The site on this DUF2795 domain-containing protein posed a problem of mixed chemistry. A helix crowded with carboxylates also carried exposed leucines, and the loop beside it offered a proline, a tyrosine and open backbone, so a binder had to cover nonpolar surface while leaving the nearby charges solvated or paired. The starting point was a helical minibinder of 81 residues. All structures and outcomes described here were computed, and none was measured in an experiment.

Target sequence: MPSSHPLPGLQQLLDEVYVSDERVSRDEIVRRATAADLPAVTLSRLDALPEGEYAYDEVLESVELLGDEDD

Starting binder: PSEAERRRRRVEELLERMREILEELAEEGATAERERRYRRAHSEHHDVVQALRRRPDGERGRSLFRRGIKLWLLFQALRRQ

The first mutant was I69M, in the binder's third helix, where the isoleucine lay against target P50, L65 and L66. I69M was expected to weaken binding, and the starting design stayed as the current lead. No reliable bound arrangement emerged, so there were no new contacts to explain the loss in this background.

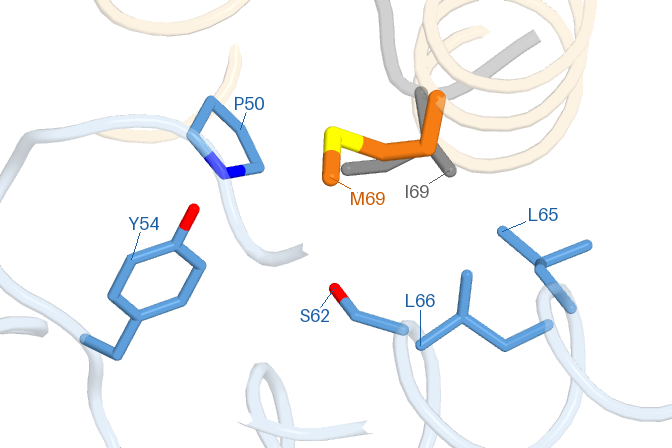
I69M, with the old side chain in gray, the new one in orange, and target P50, Y54, S62, L65 and L66 in blue. Only one of the repeated predictions is pictured each time, with dashes for its possible hydrogen bonds; the text follows the consensus of the predictions, so the two can differ.

R53G/L73E changed both contacting helices. Binder R53, on the second helix, had formed salt bridges with target D57, E58 and E61, while L73, on the third, rested on target L66 and E69. The variant showed reduced predicted binding and could not be placed with confidence. Removing a cation and adding an anion both seemed ill suited to an acidic surface, though their effects could not be separated.

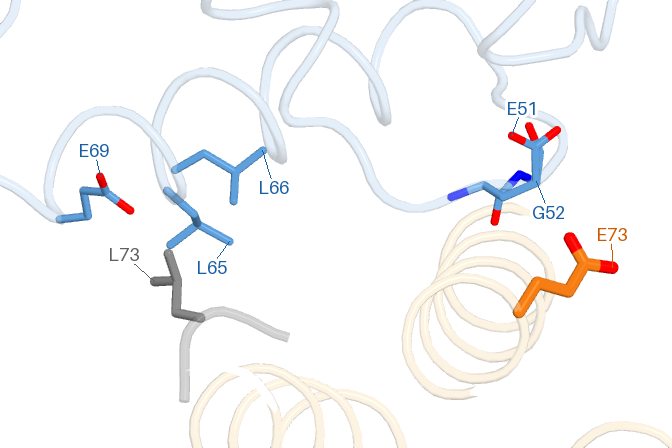
L73E, with the variant laid onto the earlier design's pose, near target L65, L66 and E69.

In H46I/I69Y, the isoleucine facing target P50, L65 and L66 was replaced along with binder H46, which covered target G52 and Y54 and hydrogen-bonded to the backbone of E53. Applied to this binder, the pair was predicted to be detrimental, and no convincing complex formed. Isoleucine could not supply the histidine's hydrogen bond, and tyrosine may have been too bulky for its slot; either could have been responsible.

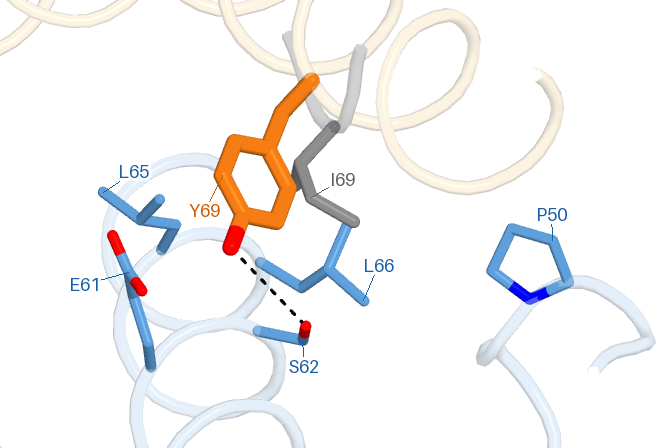
I69Y among target P50, E61, S62, L65 and L66.

Q50H/R53Y altered successive turns of the second helix, where binder Q50 hydrogen-bonded to target R23 and E58, and R53 paired with the acidic cluster. Following these mutations, modelled binding was essentially unaltered, and they were not kept. The histidine lay against target R23 and E58, retaining a hydrogen bond to the latter. The tyrosine covered target D57 and E58 and hydrogen-bonded to E61 and the D57 backbone. These neutral interactions plausibly made up for the lost salt bridges.

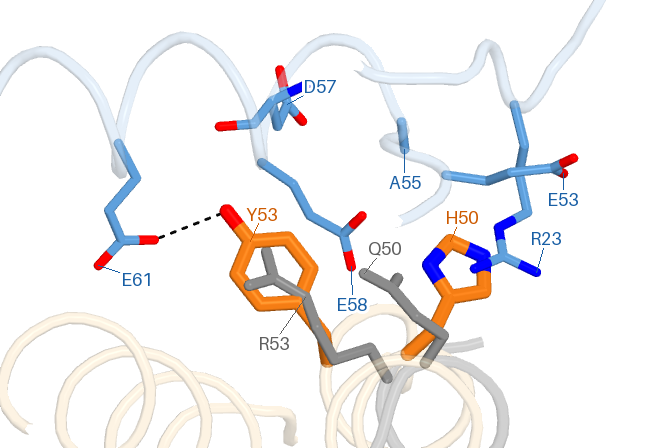
Q50H/R53Y with target R23, D57, E58 and E61.

H42V/W72I removed two rings near target P50. Binder H42 only grazed that proline, whereas W72 sat on it and hydrogen-bonded to the backbone of target A48. By prediction, this binder should have bound less avidly than the current lead. Its position on the target was uncertain. The tryptophan had more to lose, which made it the likelier cause, although this mutant did not isolate it.

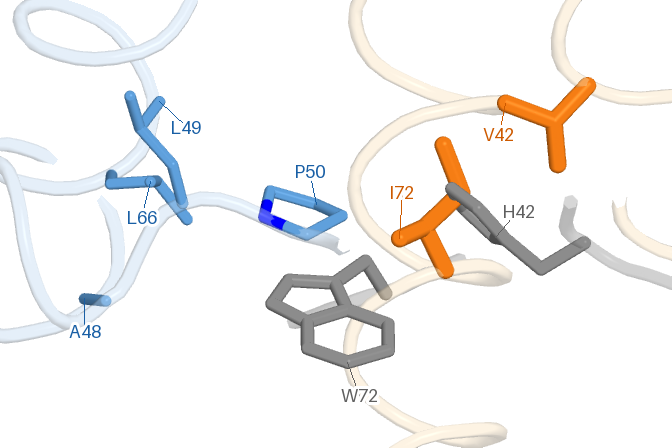
H42V/W72I with target A48, L49, P50 and L66.

Q76R lay farther along the binder's third helix, at a glutamine with no persistent target contact. It was expected to improve binding, and this mutant became the current lead. The arginine reached target A48 and packed against it. Its length probably extended the interface, and its charge may have suited the acidic target, although no salt bridge appeared.

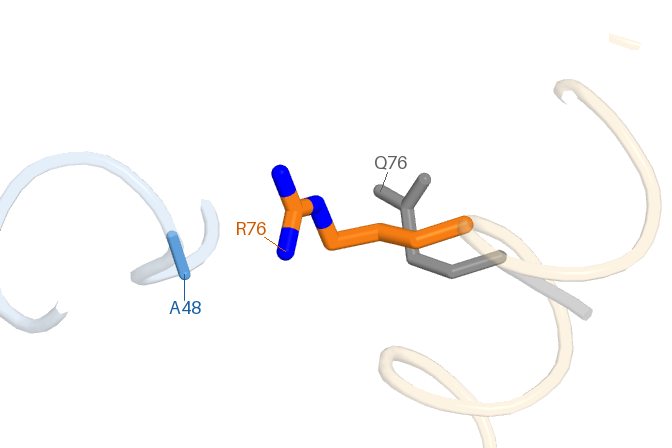
Q76R beside target A48.

On that background, R53L replaced the binder arginine that bridged to target D57, E58 and E61. The variant showed reduced binding in the calculation. Leucine merely brushed target E58. Unlike arginine or the earlier tyrosine, it offered the carboxylates neither charge nor hydrogen bonds, which suggested that this position needed a polar group with some reach.

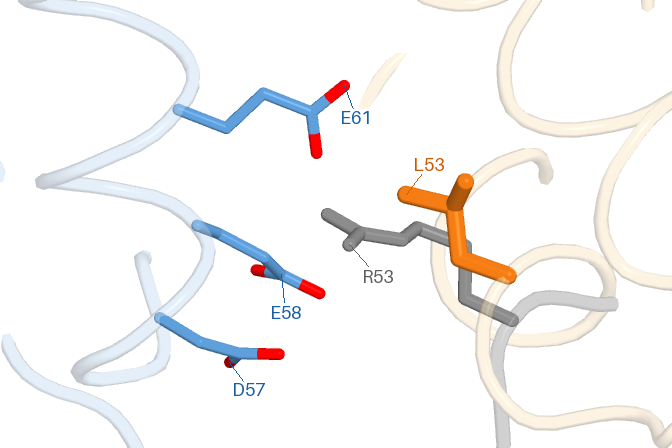
R53L facing target D57, E58 and E61.

R62Y changed an arginine early in the binder's third helix that made only glancing contact with target E61. The mutation was predicted to be detrimental to binding. The tyrosine did pack against that glutamate, but a ring beside a carboxylate was apparently worth less than a positive charge nearby.

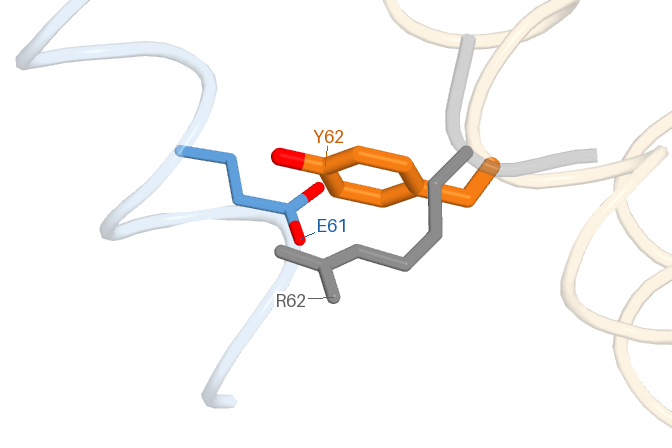
R62Y beside target E61.

K70Q/W72E involved binder K70, which skimmed target L65, and W72, which in the current lead covered target L49 and P50 while bonding to the A48 backbone. Following these mutations, predicted binding was greatly reduced, with no dependable pose. The likely trouble was that glutamate gave up both the indole surface and its hydrogen-bond donor, while the two changes together made the binder more negative.

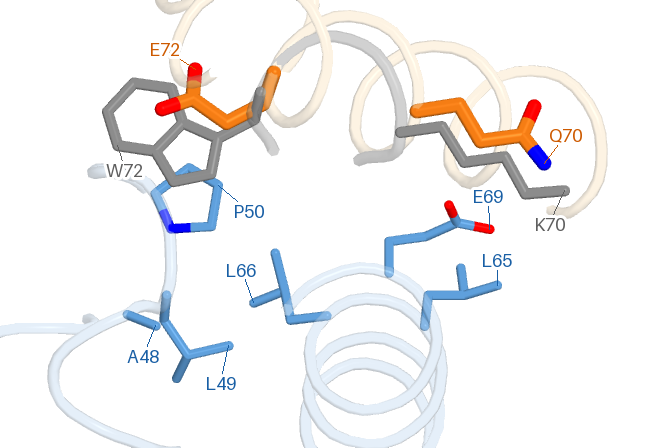
K70Q/W72E with target A48, L49, P50, L65, L66 and E69.

I69M/K70I paired the methionine substitution with a change at its neighbour. Binder I69 now contacted target P50, S62, L65 and L66, with K70 at the edge of target L65. This binder was predicted to bind about as avidly as the current lead, which was retained. Methionine kept the same partners, and the new isoleucine found no lasting ones. The site could evidently accommodate methionine, though the contacts did not show why it had fared worse before.

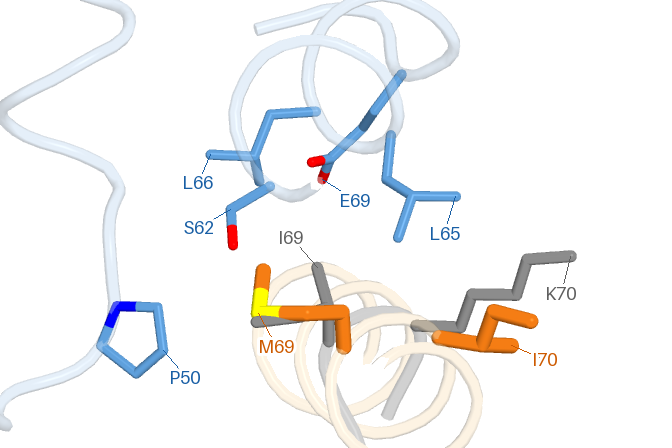
I69M/K70I with target P50, S62, L65, L66 and E69.

W72L changed only the binder tryptophan that lay over target L49 and P50 and bonded to the A48 backbone. It was expected to weaken binding severely, and the complex was no longer well defined. Since leucine preserved nonpolar character and added no charge, hydrophobicity alone seemed insufficient. The loop probably required the broad ring, its NH, or both, consistent with the isoleucine and glutamate mutants.

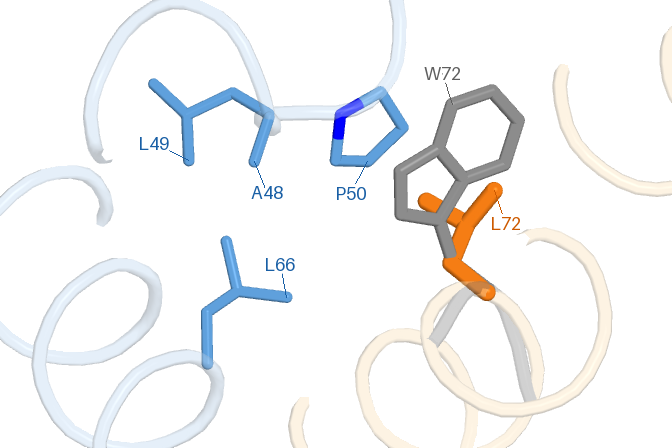
W72L, with the variant laid onto the earlier design's pose, near target A48, L49, P50 and L66.

P56E/I69M combined a change at a binder loop proline, which had no regular target contact, with methionine in place of the isoleucine against target P50, S62, L65 and L66. The variant showed greatly improved predicted binding and became the current lead. Binder E56 made no stable contact, and M69 kept the isoleucine's partners. Nearby, binder L73 gained target L65, and R76 moved from target A48 to L66. The loop change may have let the third helix settle differently around the methionine, but P56E was never tested alone, so the gain belonged to the pair.

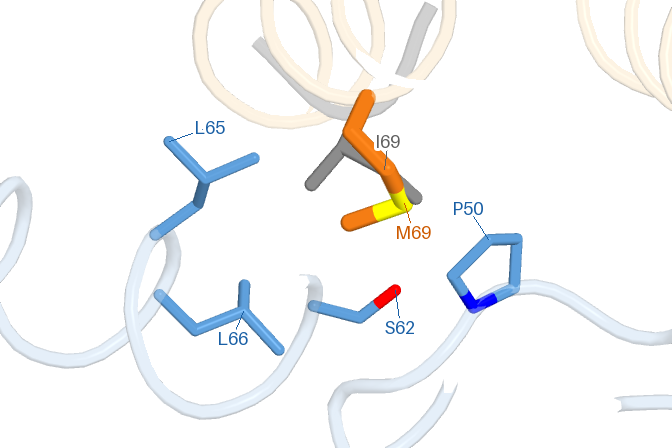
I69M among target P50, S62, L65 and L66.

R66Y/L73R came next, with binder R66 resting on target L65, and L73 on target L65, L66 and E69. In this binder, the combination was predicted to be strongly detrimental. The tyrosine retained target L65. The new arginine formed a salt bridge with target E69 but lost L65, and binder R76 slipped back from target L66 to A48. An added ion pair apparently could not repay the disturbed packing, the charge removed at binder position 66, or both.

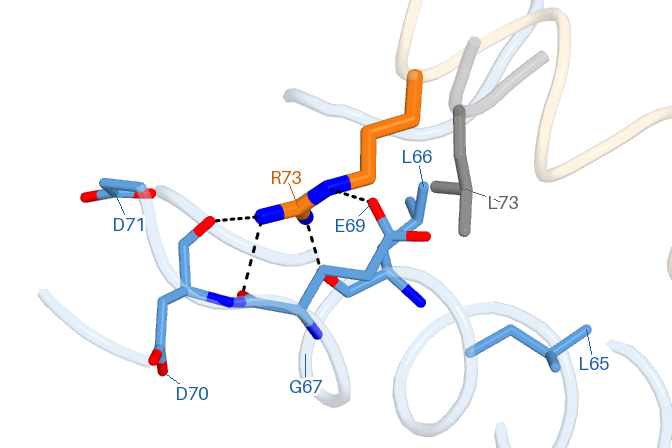
L73R with target L65, L66, E69 and D70.

In R53Q/F65M, the binder arginine had been paired with target D57 and E58, and the phenylalanine, on the third helix, had lain against target Y54 and E58. Following the double mutation, computed binding fell sharply, and no trustworthy pose remained. Loss of charge and loss of aromatic packing were both reasonable explanations, and this mutant could not distinguish them.

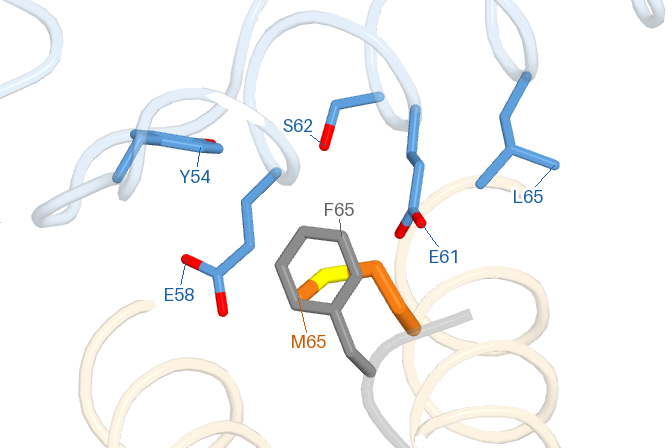
F65M with target Y54, E58, E61, S62 and L65.

H46A trimmed the binder histidine that fitted against target G52 and Y54 and bonded to the E53 backbone. The resulting binder was predicted to bind far less avidly than the current lead. Alanine made no sustained contact with the target. The imidazole therefore seemed to anchor the second helix to the target loop, supplying shape and a hydrogen bond together.

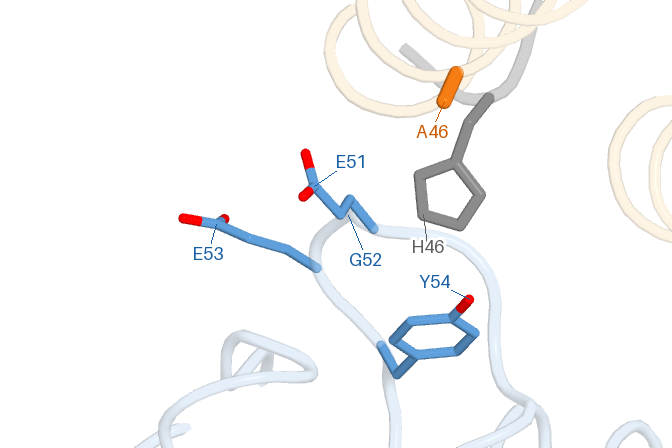
H46A opposite target E51, G52, E53 and Y54.

F65M was then made alone, removing the binder ring from target Y54 and E58. It was expected to weaken binding greatly. Methionine held on to target E58 but lost Y54, and packing also disappeared between binder L73 and target L65, and between binder R76 and target L66. A new salt bridge from binder R39 to target E51 and a hydrogen bond from binder Q50 to target R23 did not compensate. The ring probably helped seat the whole third helix, and its loss could have sufficed to explain R53Q/F65M.

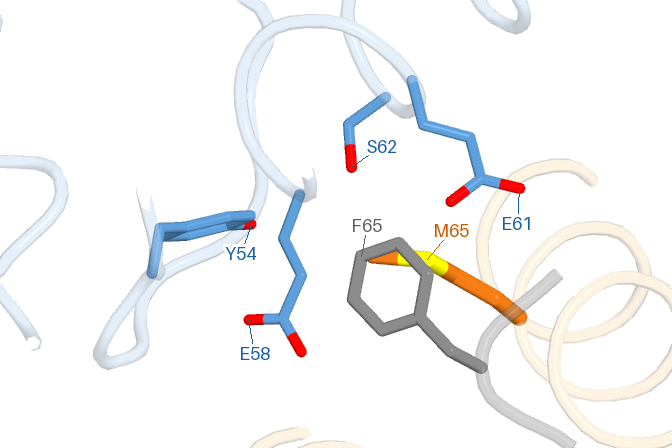
F65M with target Y54, E58, E61 and S62.

V48N/Q50T lay in the binder's second helix, where V48 had no consistent target partner and Q50 leaned on target R23. The variant showed improved binding in the prediction and became the current lead. Threonine still touched target R23, and the asparagine stayed out of steady contact. The contacts thus offered no clear explanation, and neither mutation could be credited separately.

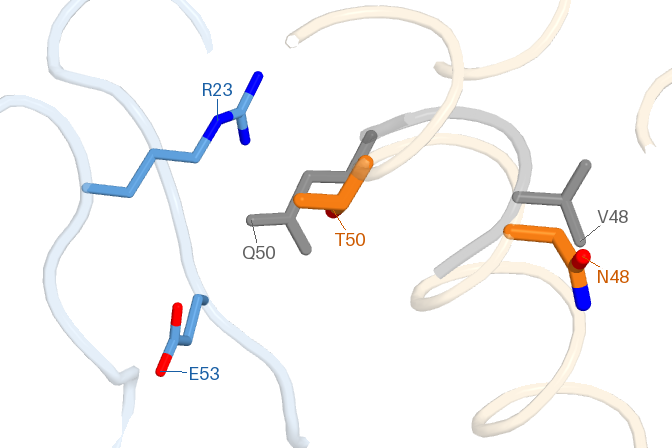
V48N/Q50T with target R23 and E53.

L71N/L73V changed two leucines in the binder's third helix, of which L71 did not regularly meet the target and L73 lay across target L65, L66 and E69. Applied to the current lead, the pair was predicted to be beneficial and was kept. Valine preserved the leucine's partners, while asparagine acquired none. Binder K70 now packed against target L65, and W72 lost target L49. The smaller valine may have allowed a small shift of the helix, though an indirect effect of the asparagine was also possible.

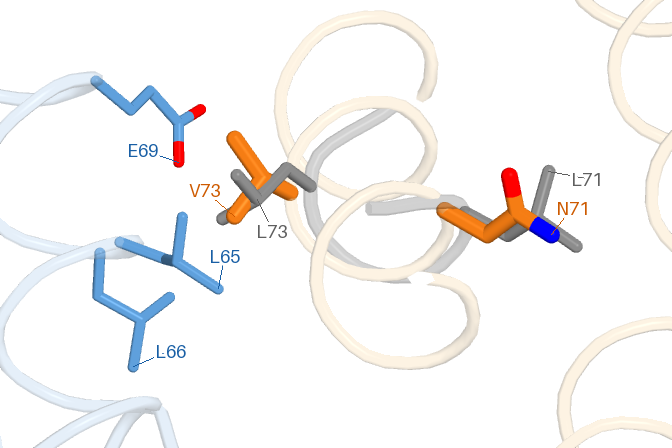
L71N/L73V with target L65, L66 and E69.

That mutant was the best design overall, carrying V48N/Q50T/P56E/I69M/L71N/L73V/Q76R. Its interface was modelled with confidence, and its predicted binding was far better than that of the starting design.

Final binder: PSEAERRRRRVEELLERMREILEELAEEGATAERERRYRRAHSEHHDNVTALRRREDGERGRSLFRRGMKNWVLFRALRRQ

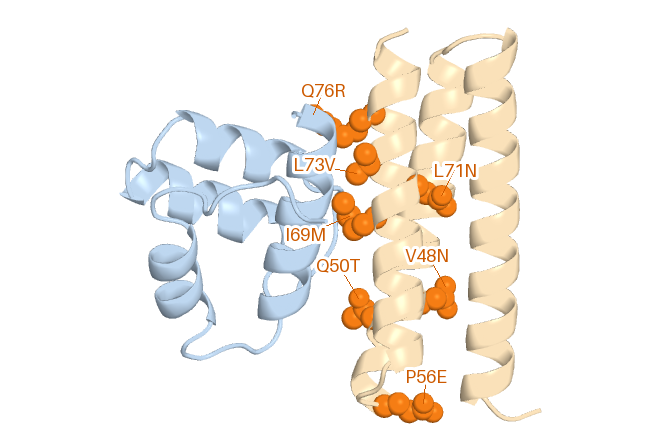
The whole final complex, with the target in pale blue, the binder in pale orange and the side chains that differ from the start as orange spheres.

Taken together, the predictions favored a binder built around three rings: H46 against target G52, Y54 and the E53 backbone, F65 against target Y54 and E58, and W72 on target P50 with a hydrogen bond to the A48 backbone. A single nonaromatic substitution at each was very costly. Beside them, aliphatic side chains suited the target's leucine patch, with methionine at binder position 69 and valine at 73 in the best design, although each gained only alongside another mutation. Binder position 50 accepted several polar residues next to target R23.

Around that core, the predictions favored arginines facing acids, with binder R53 at target D57 and E58, binder R62 at target E61, and binder R76 and R80 at target E69 in the final complex. They argued against giving up the rings, putting leucine at binder position 53 or tyrosine at 62, and, on the weaker evidence of double mutants, placing tyrosine at 69 or either charge at 73. Each successful pair also changed a binder residue without steady target contact, so positions outside the interface deserved attention too.